The starting design is a 64-residue minibinder whose two helices lie against a PH domain-containing protein from Paracoccaceae.

Target sequence: MAMTTFTPDRRAYIRSHAWMAALAMAAGMAILWAMGNPHVWTGAIGGLAAIILRGWYLMSEDLAVTWTLSDTGLTGPAERNIPLTQIKRVRTMGSYVQVVTKSGDKHLIKYQAEPAATSRIIESARR

Starting binder sequence: EELINLIIKSQFYGFEDNLVDLMFAADDDDVDEEEFEEKFYKFIISLINFFIVFFYILYKFKNQ

The predicted pose of the binder on its target:
């Protein structure tokens, strides 16, 4: 039985949080600007701090999440089991790999060092 | 105590999940304008909740 395990990458985790931080910083500044606050730049500090806290708070749990691909299906956290025949398509964006099922369910494999490689492995197992 | 931790994790995960869902929806030709707007509003709500949770944590630390 051939099995492949997809594990989260620490550098990808940091990179994803950097992008979320940029978004949160922009959102924080936009909120203060809309409120007429003269200290708009402090919103950027708040947004960055919030994402850093989130990243630290969830880091041990997120980096422990693994997905396993077998000859019959893709197994993930919370006892999720996706038969290969039920996979409709596999998409990638950033460090994320999205697995869409024929029933419309969407499953996200996060923080992949090489999301295109993860996607190719899953697609080749389907065929 | 455990309930508060579960709520914090829920909002932190929800922020990322809704953001990623919106990102994939923006690239998906099968998603119409109404569906995209619904995902956008879900993301905005999750962003607001994310900041609320962050400030709650700061408030708790300040009062310790």
């Amino acid at each position: 039985m051939a099995m492949t395990t997809f594990t989260p990458d620490r550098r990808a985790y940091i990179r994803s949080h950097a992008w979320m931080a940029a978004l949160a910083m922009a959102a924080g500044m936009a909120i203060l600007w809309a409120m007429g606050n003269p200290h708009v730049w402090t919103g950027a500090i708040g947004g960055l701090a919030a994402i850093i806290l989130r990243g630290w708070y969830l880091m041990s749990e997120d980096l422990a999440v693994t997905w396993t691909l077998s000859d019959t299906g893709l197994t993930g956290p919370a006892e999720r089991n996706i038969p290969l025949t039920q996979i409709k398509r596999v998409r990638t964006m950033g460090s994320y790999v999205q697995v869409v099922t024929k029933s419309g369910d969407k499953h996200l494999i996060k923080y992949q060092a090489e999301p295109a490689a993860t996607s190719r492995i899953i697609e080749s197992a389907r065929r | 105590e455990e309930l508060i931790n579960l709520i914090i994790k829920s909002q932190f995960y929800g922020f990322e999940d809704n953001l990623v869902d919106l990102m994939f929806a923006a690239d998906d030709d099968d998603v119409d304008e109404e569906e995209f707007e619904e995902k956008f509003y879900k993301f905005i709500i999750s962003l607001i909740n994310f900041f609320i949770v962050f400030f709650y944590i700061l408030y708790k630390f300040k009062n310790q």

The binder's first helix runs from the target's helical residues Y57 and L58 to its strands, where binder acids meet target R89, R91, K106 and K110. The second helix lays hydrophobic side chains on a helical surface that includes target L23, A27 and A50. All structures and outcomes here are computed predictions, with no binding measured. Each variant is made from, and compared with, the best design so far, called the template.

## Variant 1: positions 14 and 53

With G to A at position 14 and V to T at position 53 applied, predicted binding is enhanced. Neither position makes a lasting target contact before or after, so the interface offers no explanation. Alanine may steady the first helix better than glycine, though the two mutations are not tested apart. Both enter the template.

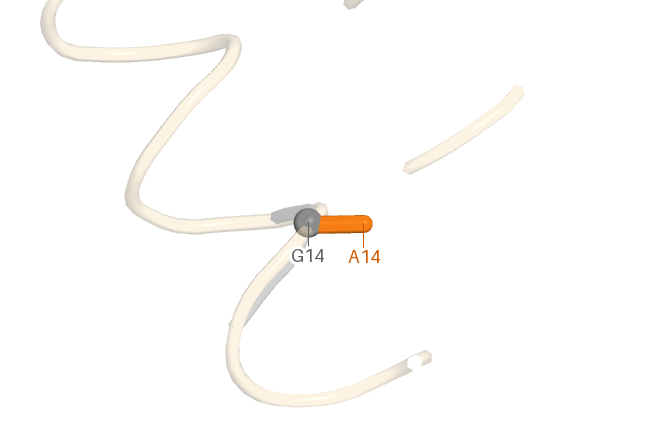
G to A at binder position 14, old side chain gray and new orange; target residues, blue in other close-ups, are too distant to appear. The close-ups each come from a single predicted structure, whose polar contacts are dashed; the text follows the consensus of the predictions, so the two can differ.

## Variant 2: positions 9 and 51

K to R at position 9 and F to D at position 51 are predicted to render the binder far less potent than the template. Binder R9 keeps the lysine's packing on target Y57 and L58 and its salt bridge to E61. Binder D51, however, gives up the ring's contacts with target A24 and G47, and binder L47 loses target A27. A charge is probably ill suited to this nonpolar patch. Neither mutation is kept.

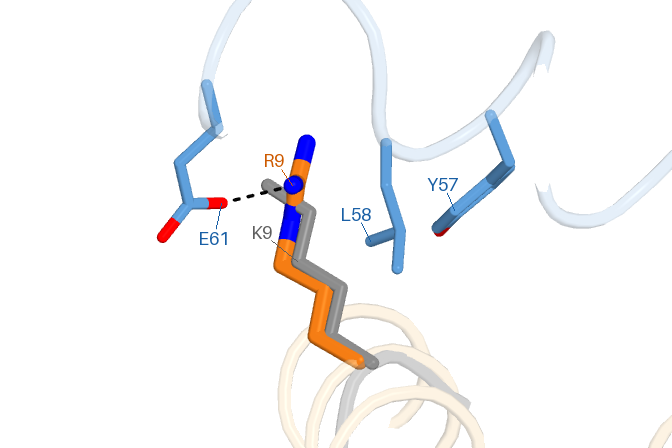
K to R at binder position 9, with target Y57, L58 and E61.

## Variant 3: positions 5 and 30

For the variant with N to D at position 5 and D to E at position 30, we'd expect stronger binding than the template's. Binder D5 retains a hydrogen bond to target Y57 but no longer packs against it. In the binder's loop, D30 only grazes target R89, whereas E30 forms salt bridges with both K88 and R89. The extra methylene plausibly supplies the reach, although D5 may also contribute. Both mutations are carried forward.

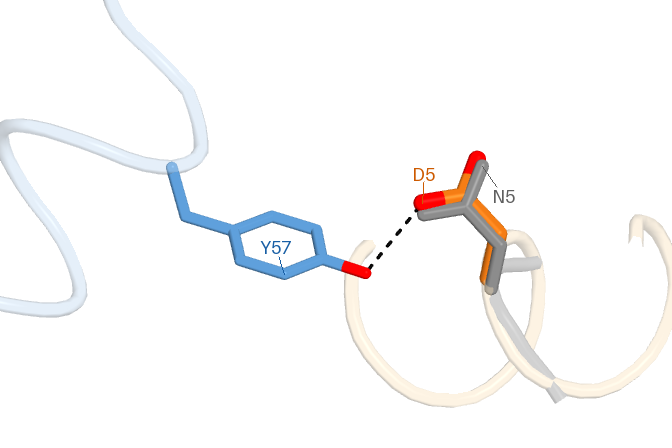
N to D at binder position 5, with target Y57.

## Variant 4: positions 12 and 23

F to L at position 12, with M to F at position 23, weakens predicted binding. Binder L12 keeps the backbone hydrogen bond to target R54 and the packing on R54, Y57 and L58, while binder F23 rests on target M93 as methionine does. These unchanged partners leave the loss unexplained, and the template stands.

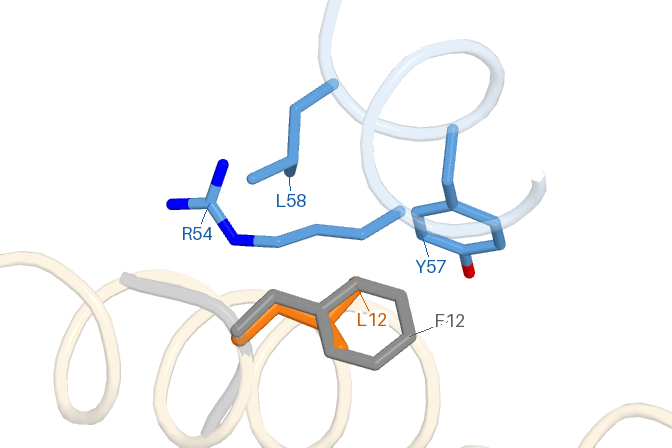
F to L at binder position 12, with target R54, Y57 and L58.

## Variant 5: positions 39 and 43

K to G at position 39 and F to Y at position 43 greatly weaken modelled binding to the target. Glycine removes a like charge near target K106, which now pairs with binder E35, but binder Y43 loses the phenylalanine's contact with target L23. Glycine may loosen the helix, or the hydroxyl may fit poorly beside leucine. Both mutations are dropped.

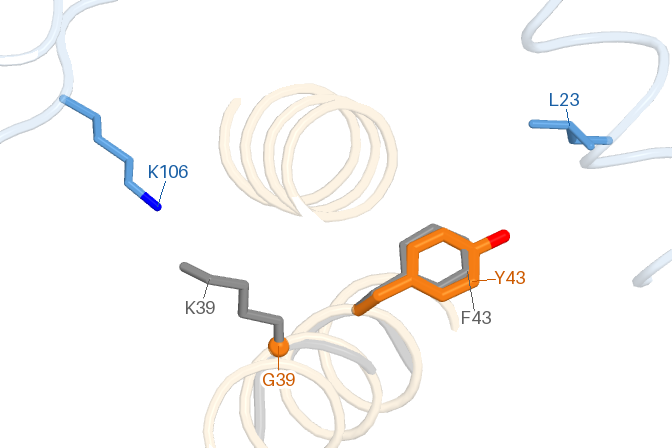
K to G at binder position 39 and F to Y at position 43, with target L23 and K106.

## Variant 6: positions 17 and 27

With D to E at position 17 and D to P at position 27 applied, predicted binding is roughly maintained. Binder E17 loses the salt bridge to target K110. Binder P27 trades a salt bridge and backbone hydrogen bond with target R91 for packing on M93, and binder E16 stops packing on target Y111. These bridges seem dispensable, or their loss is offset. The template is unchanged.

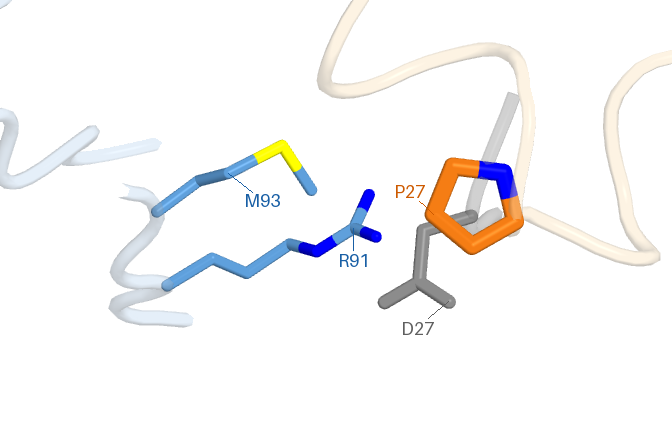
D to P at binder position 27, with target R91 and M93.

## Variant 7: positions 21 and 50

D to E at position 21 and F to Q at position 50 are expected to make the binder less potent. Binder D21 has only marginal contact with target Q98 and K106, and E21 has none that persists. Binder F50 lies firmly against target A50, I51 and R54, which glutamine merely brushes, and binder F24 also loses target Y96. The missing ring is the likelier cause. Neither mutation is retained.

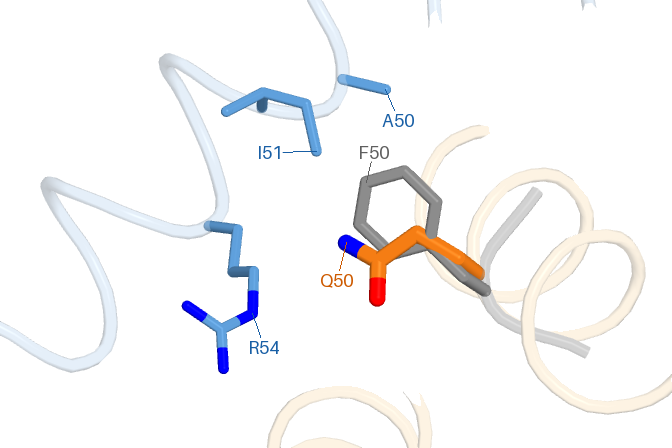
F to Q at binder position 50, with target A50, I51 and R54.

## Variant 8: positions 30 and 50

For E to D at position 30 with F to Q at position 50, we'd expect weaker binding than the template's. The shorter acid forfeits the bridges to target K88 and R89. Binder Q50 again skims target A50, I51 and R54, and binder F24 again leaves target Y96. Two losses sharing this glutamine suggest that the ring matters, although neither isolates it. The template stays.

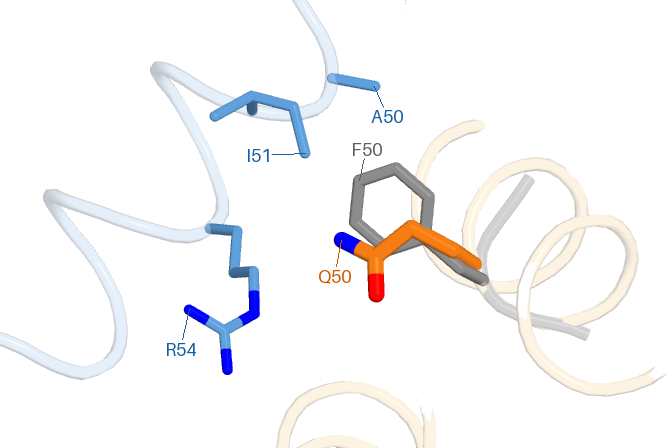
F to Q at binder position 50, beside target A50, I51 and R54.

## Variant 9: positions 8 and 20

I to L at position 8, with V to K at position 20, sharply weakens computed binding. Binder L8 still touches target Y57, and binder K20 still meets target Y96 and L108, while binder E30 loses its bridge to target R89. Lysine probably pays for bringing a positive charge into a hydrophobic contact on an already basic surface. The pair is discarded.

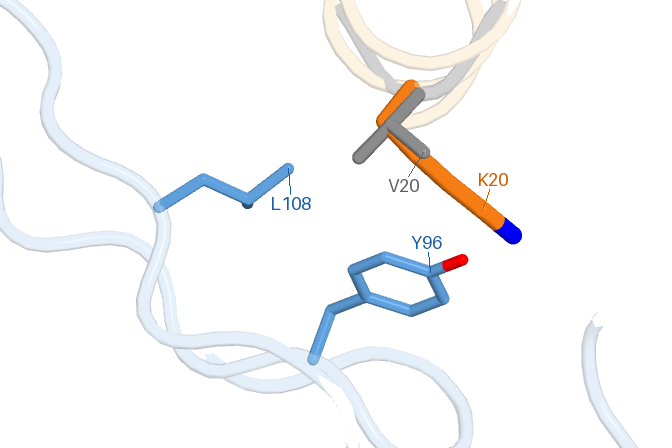
V to K at binder position 20, with target Y96 and L108.

## Variant 10: positions 13 and 28

Y to F at position 13 and D to A at position 28 weaken predicted binding to the target. Binder F13 stays against target L58 and E61 but lacks the hydroxyl that bonds to E61. Binder A28 cannot bridge to target R89 and R91, and nearby binder E30 loses its bridges too. Either set of polar losses could be responsible, and neither mutation is kept.

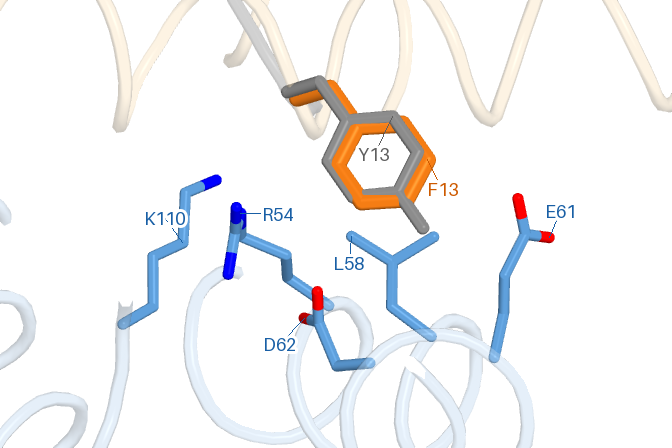
Y to F at binder position 13, with target residues including L58, E61 and D62.

## Variant 11: positions 1 and 4

With E to D at position 1 and I to E at position 4 applied, modelled binding is enhanced. Neither site engages the target steadily in either form, so contacts do not account for the gain. An added acid near the start of a helix can stabilize it, which is one possible reason. Both mutations join the template.

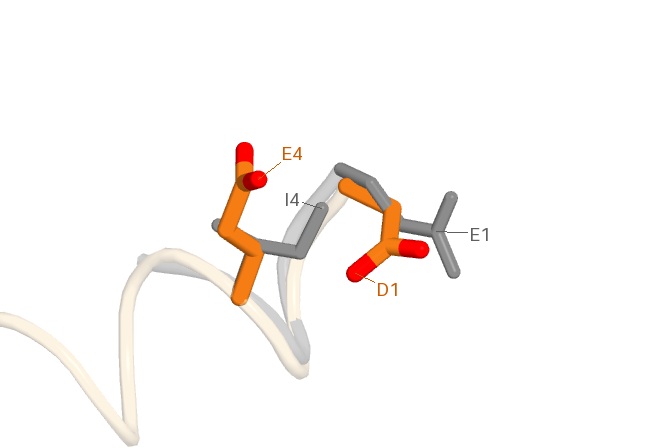
E to D at binder position 1 and I to E at position 4, with no target residue near enough to show.

## Variant 12: positions 27 and 51

D to Y at position 27 and F to N at position 51 are predicted to render the binder much less potent. Binder Y27 keeps contact with target M93 but loses the salt bridge and backbone hydrogen bond to R91. Binder N51 loses target A24, I31 and G47, and binder L47 slips from target A27. Since variant 6 tolerates losing the same R91 links, position 51 is the stronger suspect. The template stands.

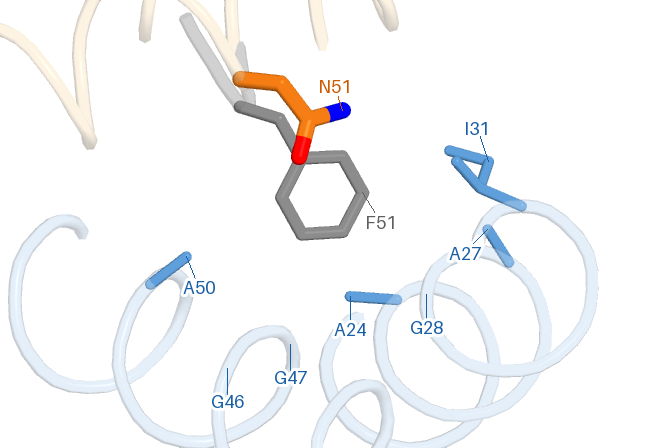
F to N at binder position 51, with target residues including A24, A27, I31 and G47.

## Variant 13: positions 51 and 54

For F to M at position 51 with F to N at position 54, we'd expect weaker binding than the template's. Binder M51 holds target I31 but not A24 or G47, and binder N54 holds target A50 but not A49 or L53. Binder L47 and D21 also lose their respective links to target A27 and K106. Broad rings seem to cover these small target residues better. Both mutations are set aside.

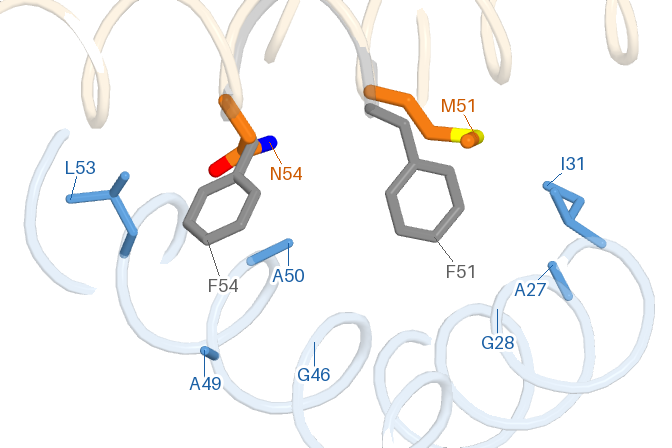
F to M at binder position 51 and F to N at position 54, with target residues including I31, A49, A50 and L53.

## Variant 14: positions 12 and 19

F to G at position 12, with L to V at position 19, greatly weakens predicted binding. Binder V19 preserves contact with target L23. Binder G12 keeps the backbone hydrogen bond to target R54 but has no side chain to lay on R54, Y57 and L58, and contacts elsewhere loosen. Lost packing and a more flexible helix probably both contribute. Neither mutation goes forward.

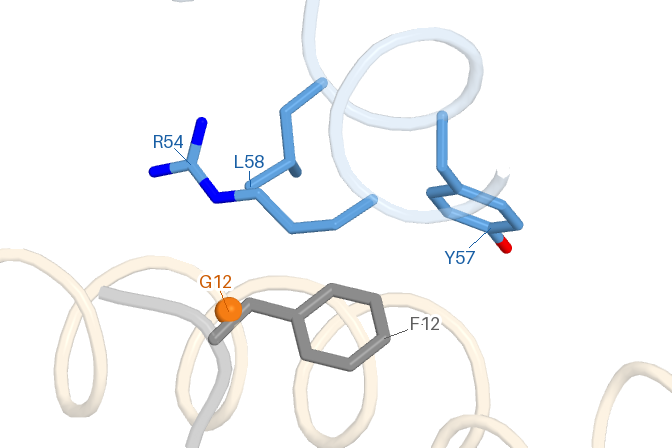
F to G at binder position 12, with target R54, Y57 and L58.

## Variant 15: positions 13 and 50

Y to N at position 13 and F to D at position 50 weaken computed binding to the target. Binder N13 loses the hydrogen bond to target E61 and close packing on L58 and E61. Binder D50 leaves target A50 and scarcely reaches I51 and R54. Both replacements appear too short to fill the space of a ring. The template is unchanged.

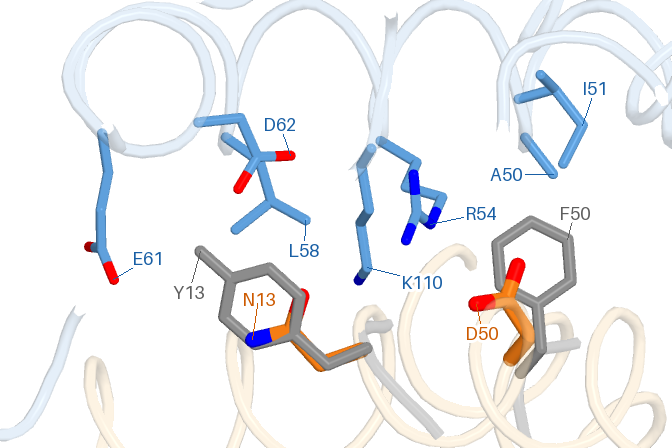
Y to N at binder position 13 and F to D at position 50, with target residues including I51, R54, L58 and E61.

## Variant 16: positions 24 and 54

With F to A at position 24 and F to Y at position 54 applied, predicted binding is reduced. Binder F24 spans target R91, T92, M93, Y96 and Q98, whereas alanine reaches only M93 and loses the backbone hydrogen bond to R91. Binder Y54 retains target A49, A50 and L53, so the loss more likely arises at position 24. Neither mutation is adopted.

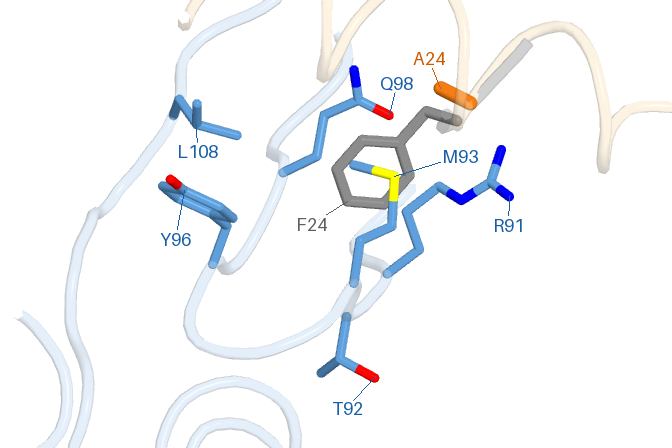
F to A at binder position 24, with target R91, T92, M93, Y96, Q98 and L108.

## Variant 17: positions 24 and 39

F to W at position 24 and K to Q at position 39 are expected to leave the binder less potent. Tryptophan adds target L108 to the phenylalanine's partners, but the polar links from binder positions 24 and 27 to target R91 disappear. Glutamine removes a like charge near target K106, yet binder D21 loses its bridge there. The larger ring may displace its neighbours. The template stays.

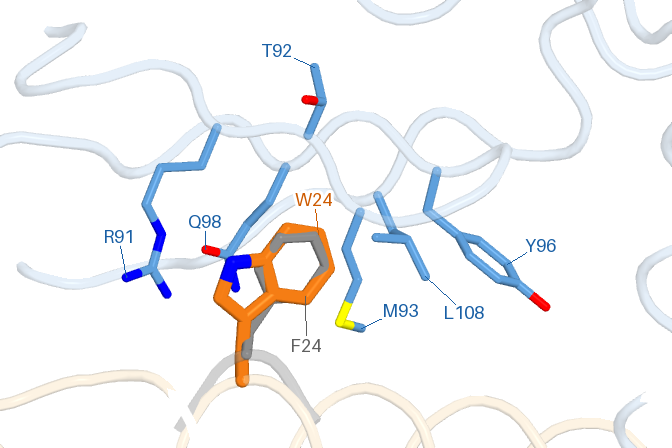
F to W at binder position 24, with target R91, T92, M93, Y96, Q98 and L108.

## Variant 18: positions 23 and 47

For M to A at position 23 with L to Y at position 47, we'd expect weaker binding than the template's. Binder A23 nearly loses target M93. Binder Y47 keeps target A27, adds A24 and I31, and hydrogen-bonds to the backbone of A24 and G28. Meanwhile binder F51 shifts off target A24, and binder F24 off target Y96. These losses may outweigh the new contacts, and the pair is dropped.

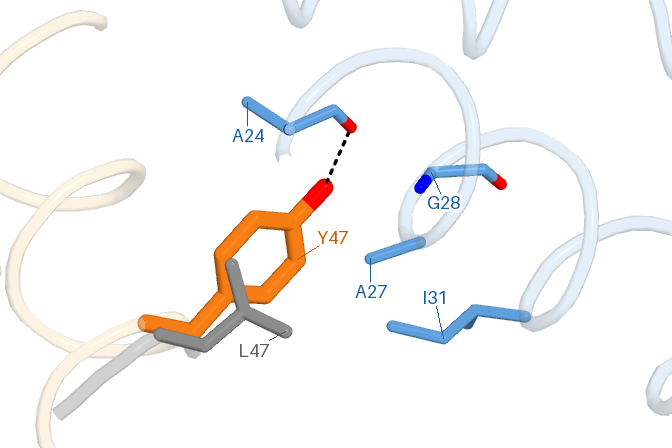
L to Y at binder position 47, with target A24, A27, G28 and I31.

## Variant 19: positions 4 and 6

E to D at position 4, with L to S at position 6, has essentially no effect on predicted binding. Neither site has a stable target contact before or after, which fits this tolerance. The template is retained.

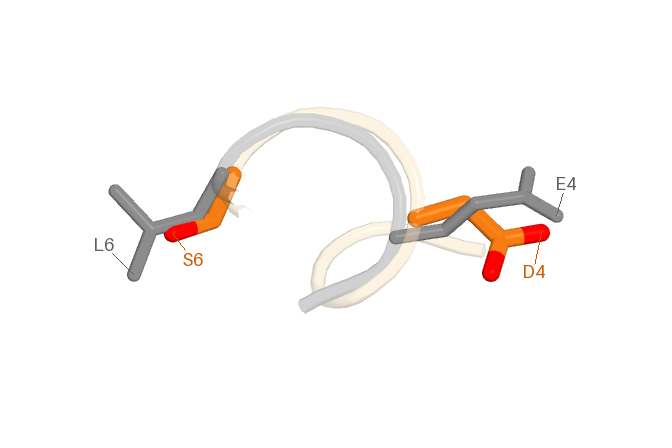
E to D at binder position 4 and L to S at position 6, with no target residue near enough to show.

## The final design

The best design is variant 11, predicted to bind far better than the start, with a confidently modelled interface. It combines the mutations of variants 1, 3 and 11, giving the binder D1, E4, D5, A14, E30 and T53.

Final binder sequence: DELEDLIIKSQFYAFEDNLVDLMFAADDDEVDEEEFEEKFYKFIISLINFFITFFYILYKFKNQ

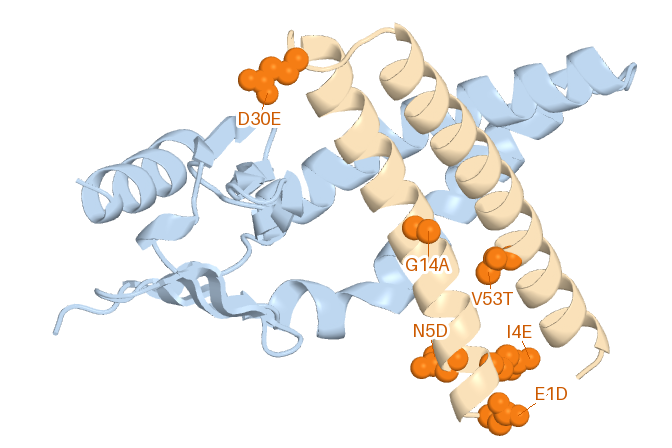
The final complex, target pale blue and binder pale orange, with side chains that differ from the start as orange spheres.

## What the target asks of a binder

Because mutations come in pairs, preferences at single positions are inferences. Against the target's helices, the predictions favor broad nonpolar side chains: binder F12, F50 and F51, supported by F43, L47 and F54, with Y13 offering a hydroxyl to target E61. Against the strands, they favor a compact hydrophobic residue at binder position 20, phenylalanine over alanine or tryptophan at 24, and probably methionine at 23. Binder D28 and the longer E30 suit the basic patch of target K88, R89 and R91.

Away from the interface, helix-friendly choices such as binder A14 and an acidic amino terminus may help. The predictions disfavor charges at binder positions 20 and 51, small polar replacements for the interface rings, and glycine within the helices. Added bulk at positions 24 and 47 makes more contacts, but neither such variant is predicted to bind better.